The surface of pyruvate synthase covered by this 63-residue minibinder centered on a helix with exposed leucine and phenylalanine side chains, bordered by lysine and arginine. A short strand and a loop lay on one side, and the end of another helix, bearing glutamate and methionine, lay on the other.

Target sequence: MYEIRIHSRGGQGGVTAAKLLALAAFRDGKHATACPFYGAERRGAPVVSFVRIDDEPIKVYSQIHEPDLVIVLDTSIMDVVDVLDGLKADGTVLLNSAHPVAGCNGTCRHVDLTGIALAQNLVIAGSPILNTPVLGALAKMGVVTLPSAEQAIREMFSDERNVKAARAAYEELKI

Starting binder sequence: QDEFYLDSYVKDPDKAIEKFKEIKKESPEAVEIYKEIFEEMLKDASEEEKKQIEELLKKLDEL

Computed backbone of the complex, before any changes:
């Protein structure tokens, strides 16, 4: 079982990203669940979403305390939340950042998802859309295949800028 | 803009249900994810769209 924790702020699309990731995993022939944790449901407040991916049917729906992967859609959350809490020793981190972040050593990957969304004019109510470009970064990391990520995105969003943003994140992320 | 999220599944519940029967065979978890997406769409939907989404959700509950 591969366990993923997503840190976002309310309105940044972290819950939608979890659902897209689970559908992409389903399109890869896997079983997946997406479980949002609705603590404080306010715009701008830190929120957590959980994704599980496995070859076998999933019967666990509890919070993920020891993730294999942590995704941080807004690095300002790191000032108030220990986003690395419980990360497995061989676990990885994906950061929405144009630059490496101090205190996040060789286990951290970064990509400027915000810059990619802005370059595609993917903005809703003044906020860049992060839920689709992040799928491209996850495909680069091998969490899901790129074709399945694109299929899940197209099913939910007909605007081709979403798929273009995912492809851009796939190309831009360095492993 | 909400119509963009209420794509072919909401507009044609009978056709959508045939697809969801096949999806359920592959992954019951995927069907639950889709149901959550449709429930979220209700929060911003017009009264007409709410009726369409509620009809789809009712059919999904009967699978």
């Amino acid at each position: 079982m591969y366990e993923i924790r997503i840190h976002s702020r309310g309105g940044q699309g972290g819950v939608t990203a979890a659902k897209l990731l689970a559908l992409a995993a389903f399109r890869d022939g896997k079983h997946a669940t997406a479980c949002p944790f609705y603590g404080a449901e306010r715009r701008g407040a830190p929120v957590v979403s959980f994704v599980r991916i496995d070859d076998e049917p999933i019967k666990v729906y509890s919070q993920i305390h020891e993730p294999d992967l942590v995704i941080v859609l807004d690095t300002s959350i790191m000032d108030v939340v220990d986003v690395l809490d419980g990360l497995k020793a061989d676990g990885t981190v994906l950061l929405n950042s144009a630059h490496p972040v101090a205190g996040c050593n060789g286990t951290c990957r970064h990509v400027d998802l915000t810059g990619i969304a802005l370059a595609q004019n993917l903005v809703i109510a003044g906020s860049p859309i992060l839920n689709t470009p992040v799928l491209g970064a996850l495909a680069k990391m091998g969490v899901v295949t790129l074709p399945s990520a694109e299929q899940a995105i197209r099913e939910m969003f007909s605007d081709e800028r979403n798929v273009k943003a995912a492809r851009a994140a796939y190309e831009e992320l360095k492993i | 803009q909400d119509e963009f999220y209420l794509d072919s599944y909401v507009k044609d519940p009978d056709k959508a249900i045939e697809k969801f029967k096949e999806i359920k065979k592959e992954s019951p978890e995927a069907v639950e994810i889709y149901k959550e997406i449709f429930e979220e769409m209700l929060k911003d939907a017009s009264e007409e769209e709410k009726k369409q989404i509620e009809e789809l959700l009712k059919k999904l509950d009967e699978l």

All structures and binding effects described here were computed, not measured.

In the starting model, the binder's third helix presented E29, A30, I33, Y34 and I37 to this surface. Binder I23, E26, S27 and A30 gathered around target F26, while binder Y5 rested on target F157. Each variant was made from, and compared with, the best design at that point, called the template.

Model output for Y34S pointed to severely impaired binding. In the template, this third-helix tyrosine lay against target L23 and E155 and hydrogen-bonded to target R27 and E155. With serine, the binder had no reliable placement. Serine retained a hydroxyl, but presumably lacked both the reach to those polar partners and the surface to cover the leucine. The starting design remained the template.

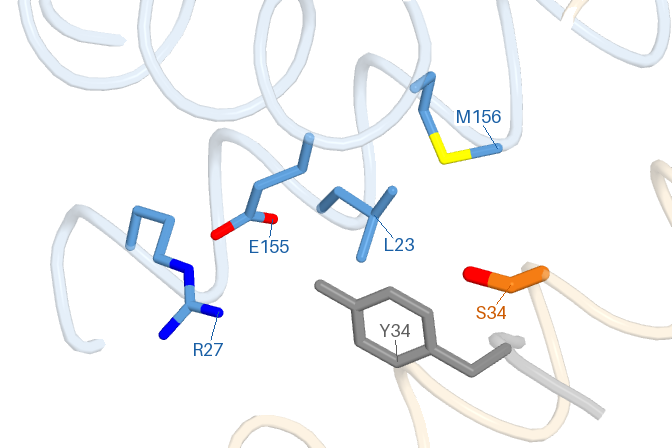
Binder change Y34S, with the old side chain in gray, the new one in orange, and target L23, R27, E155 and M156 in blue. The close-ups each come from a single predicted structure, whose polar contacts are dashed; the text goes by what most predictions agree on, which may be fewer bonds.

The binder was next modified through Y34Q, and its predicted affinity fell sharply. Glutamine is longer than serine and can both donate and accept hydrogen bonds, yet no dependable complex emerged. A flexible amide apparently could not replace a rigid ring that covered target L23 while holding a hydroxyl near target R27 and E155. The change was dropped.

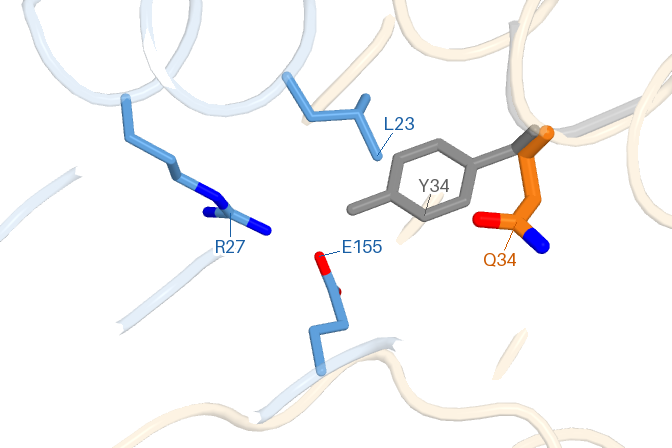
Y34Q laid onto the earlier design's pose, beside target L23, R27 and E155.

My read of the prediction for I33E was a probable large loss in affinity. The isoleucine, also in the third helix, had nestled against target K19 and L23, whereas the glutamate variant could not be positioned with confidence. Although a nearby lysine might seem to invite an acid, the original contact was nonpolar, and burying a charge beside leucine was probably costly. I33 stayed.

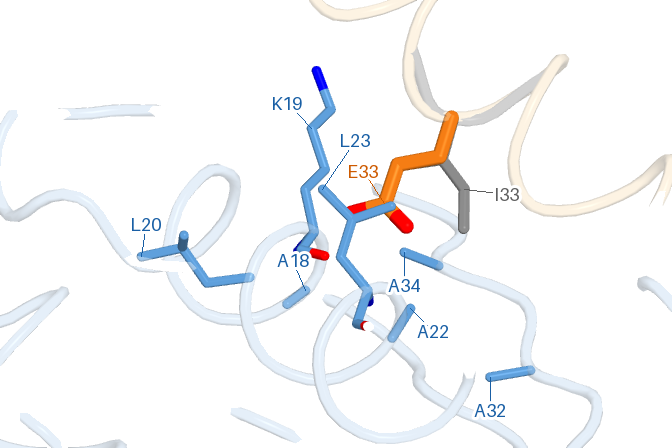
I33E laid onto the earlier design's pose, with target residues including K19, A22 and L23.

Following D2S, modelled binding was enhanced. The aspartate in the binder's N-terminal loop had made no lasting contact, and serine only grazed target E155. Removing a negative charge near that glutamate may have eased repulsion, though so faint a contact could not establish the cause. D2S entered the template.

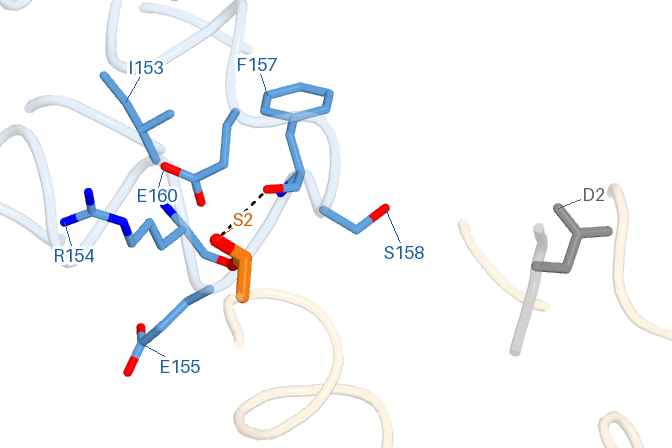
D2S, with the old binder laid onto the new pose, near target R154, E155, F157 and S158.

For S27W, the model returned greatly impaired binding. The serine sat in the loop between the binder's second and third helices, against target F26. Tryptophan could in principle stack on that ring, but the variant had no trustworthy bound arrangement. The indole was likely too bulky for the corner or disturbed the turn, and serine was kept.

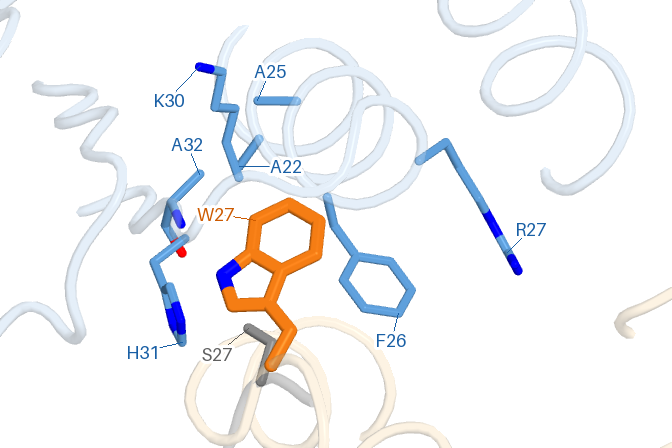
S27W laid onto the earlier design's pose, with target residues including F26, R27 and H31.

With the binder modified through Y34L, computed affinity dropped steeply. Leucine offered a hydrophobic surface for target L23 but no side-chain hydrogen bonds for target R27 or E155, and the binder's placement was again uncertain. Together with the serine and glutamine results, this suggested that the site relied on tyrosine's combination of ring, reach and hydroxyl. The template retained Y34.

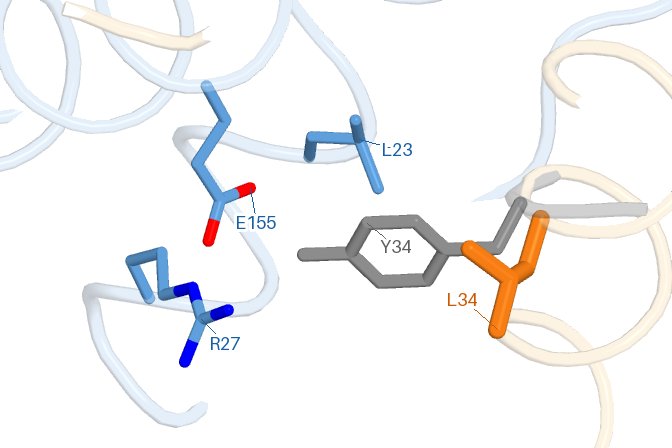
Y34L laid onto the earlier design's pose, next to target L23, R27 and E155.

I read the prediction for E36D as a likely loss in affinity. This third-helix glutamate had brushed target K19 and A34, while the shorter aspartate brushed only the lysine. Nearer the start of the helix, binder E29 lost its packing against target H31. Since the charge was unchanged, shorter reach or aspartate's poorer fit in helices may have been responsible. The change was not kept.

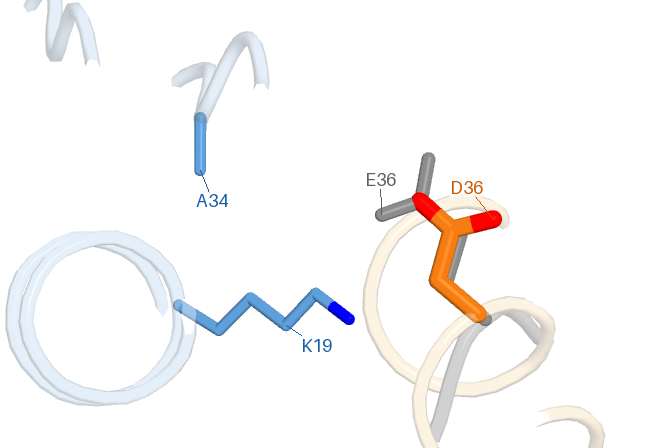
E36D beside target K19 and A34.

Following F4G and I37L, made together, predicted binding was stronger. In the N-terminal loop, phenylalanine had no consistent partner, whereas glycine lightly touched target R154 and E155. In the third helix, I37 packed only against target M156 in the current template, while leucine reached both K19 and M156. Glycine may have let the loop approach more closely, and leucine generally suits helices better than isoleucine, but neither change was tested alone. Both were carried forward.

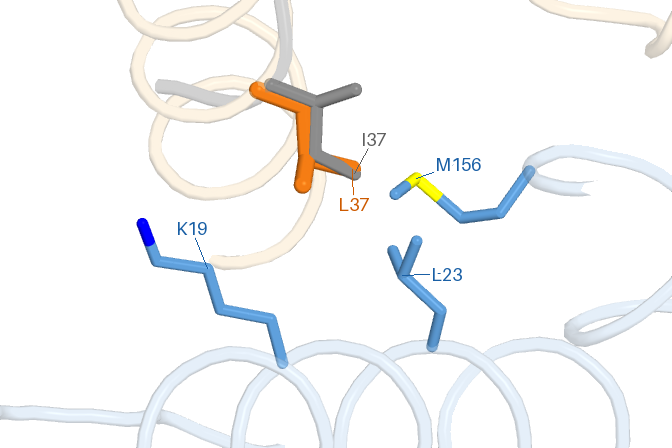
I37L among target K19, L23 and M156.

Model output for E49D showed essentially unaltered binding. The position lay in the binder's fourth helix, and neither acid made sustained contact with the target, consistent with a conservative change away from the interface. The template stayed as it was.

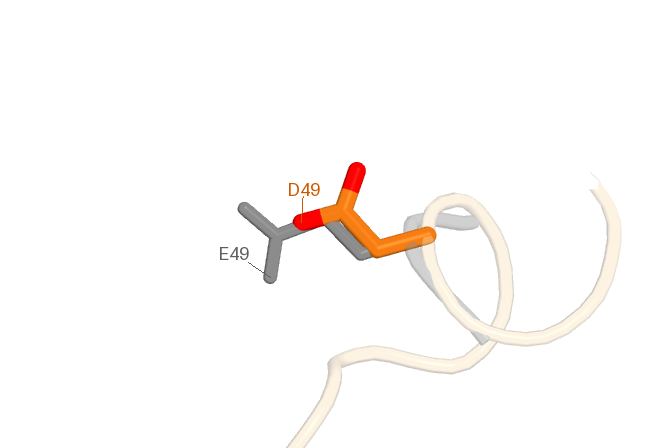
E49D, with no target residue close enough to be drawn.

When the binder was modified through E29N, its expected affinity fell a long way. Near the start of the third helix, glutamate had packed against target H31 and T33 and hydrogen-bonded to H31 and the backbone of target I58. Asparagine merely skimmed target A32, T33, I58 and Y61. Shorter and uncharged, it seemed unable to bridge the target's strand and loop in the same way. E29 was retained.

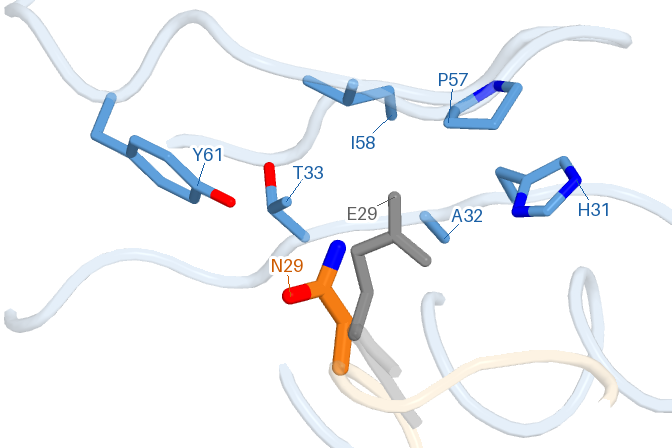
E29N with target H31, A32, T33, P57, I58 and Y61.

My reading of the computed result for E3N was a probable gain in affinity. The glutamate in the N-terminal loop had held no stable contact, and asparagine made only glancing ones with target M156, F157 and S158. The clearer difference was at binder Q1, which now packed against target I124 and F157 and hydrogen-bonded to target N162. Shedding another negative charge may have helped the whole terminus settle onto the target. This variant became the template.

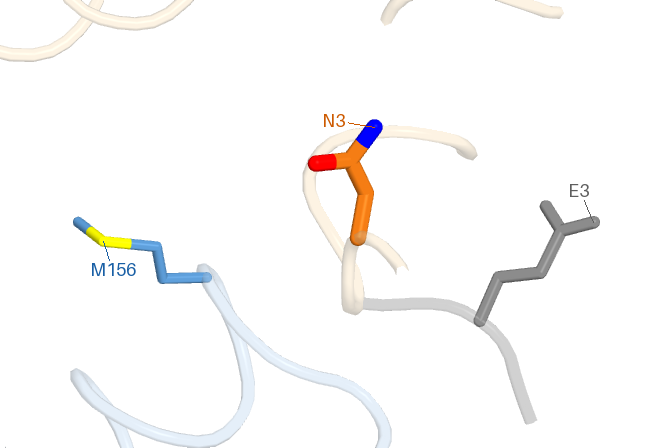
E3N, with the old binder laid onto the new pose, beside target M156.

Following A30V, modelled binding was reduced. Both alanine and valine lay against target F26 from the third helix, but with valine, neighboring binder E29 lost its packing on target H31 and its hydrogen bond to the target I58 backbone. The branched side chain plausibly nudged the helix out of position at a point of close approach. Alanine stayed.

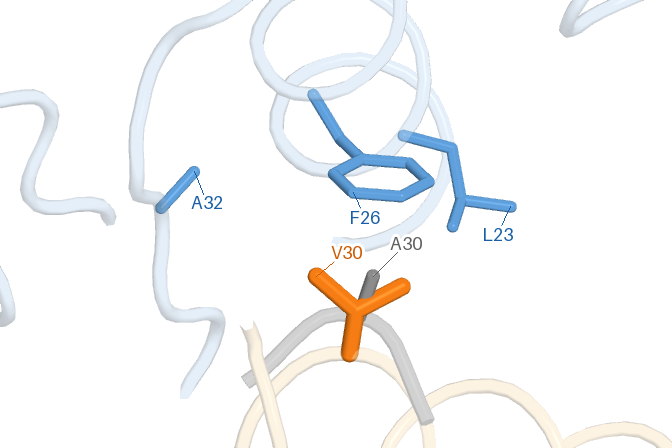
A30V with target L23, F26 and A32.

The model's output for E36S indicated improved binding. In this template, E36 packed against target K19 and formed a salt bridge with it. Serine gave up the bridge but kept the packing, and its backbone hydrogen-bonded to the lysine. Elsewhere, binder L6 gained packing on target M156, and binder E40 gained packing and a hydrogen bond with target T16, while binder I33 lost its contact with K19. A smaller residue may have allowed the helix to reseat, with the new contacts outweighing an exposed salt bridge. E36S joined the template.

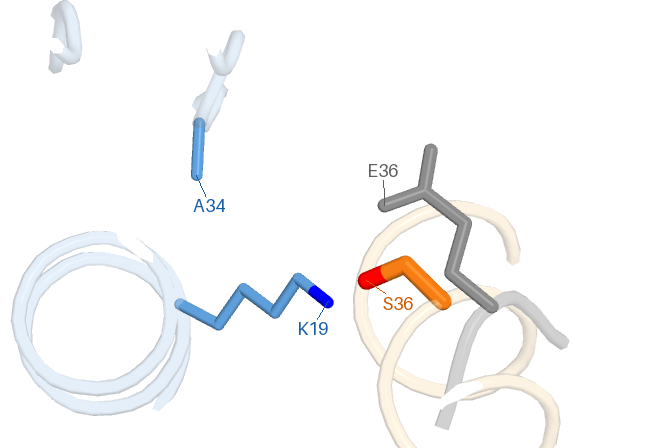
E36S beside target K19 and A34.

The binder was then altered through E29A, and its predicted affinity fell. The glutamate's hydrogen bonds to target H31 and the I58 backbone disappeared, leaving alanine in faint contact with target A32 and T33. Binder I33 also came away from target L23, suggesting that E29 helped hold the helix in place. The contacts did not explain why the setback was milder than with asparagine, which had been tried on a different template. The change was discarded.

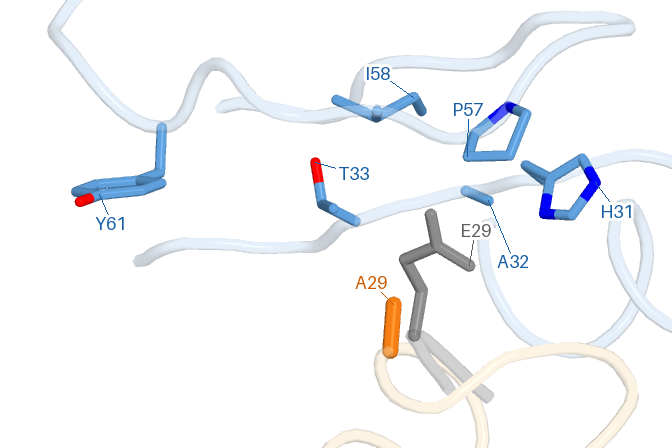
E29A with target H31, A32, T33, P57, I58 and Y61.

I took the prediction for E29M with I33V to mean a probable large loss in affinity. In the template, E29 linked target H31, T33 and I58, and I33 rested on target A22 and L23. The variant yielded no convincing complex. Methionine lacked the carboxylate for those hydrogen bonds, and valine offered less nonpolar surface, but their separate effects could not be told apart. Neither was kept.

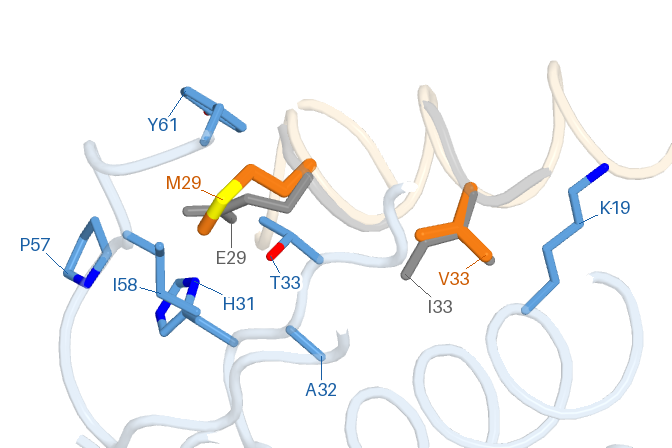
E29M and I33V, with target residues including K19, H31, T33 and I58.

Following E29K, computed binding was greatly reduced. Where glutamate had hydrogen-bonded to target H31 and the I58 backbone, lysine left the binder without a well-defined position. It reversed the charge and replaced a hydrogen-bond acceptor with a donor, so the result, like the others at this position, suggested a preference for a carboxylate with glutamate's reach. The template was unchanged.

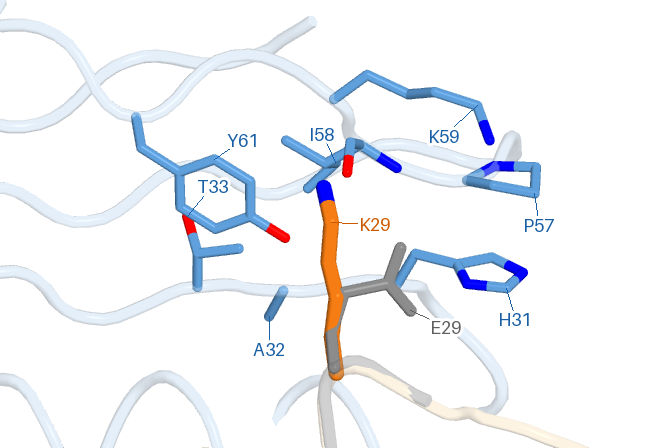
E29K laid onto the earlier design's pose, with target residues including H31, T33, I58 and K59.

The best design overall carried D2S, E3N, F4G, E36S and I37L. It was predicted to bind far better than the starting design, with a confidently modelled interface.

Final binder sequence: QSNGYLDSYVKDPDKAIEKFKEIKKESPEAVEIYKSLFEEMLKDASEEEKKQIEELLKKLDEL

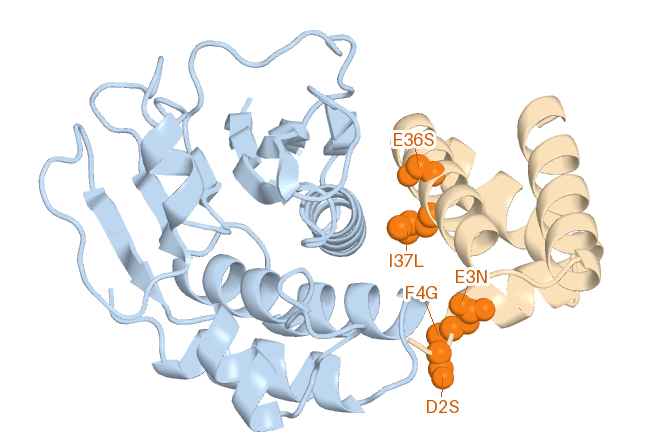
The whole final complex, with the target in pale blue, the binder in pale orange, and side chains that differ from the start as orange spheres.

The predictions favored a binder anchored by its third helix. That meant glutamate at position 29 for target H31 and the I58 backbone, a nonpolar isoleucine at 33 for target A22 and L23, and tyrosine at 34 to pack against target L23, F26 and E155 while hydrogen-bonding to R27 and E155. Beside target F26, they favored small binder residues at 27 and 30, with I23 completing the contact. Farther along, serine was preferred at 36. In the final model, binder L37, E40 and M41 covered target M156, and E40 also hydrogen-bonded to target T16 and formed a salt bridge with target K19.

At the N-terminus, the predictions favored small, neutral residues over acids at positions 2 and 3, with glycine at 4 supported only alongside L37. Binder residues 2 to 6 ended up hydrogen-bonding through their backbone to target R154, E155, M156 and S158, while binder Q1 lay against target I124, I129 and F157. The changes the predictions argued against were replacing E29 or Y34, placing an acid at 33, adding bulk at 27 or 30, and using aspartate at 36.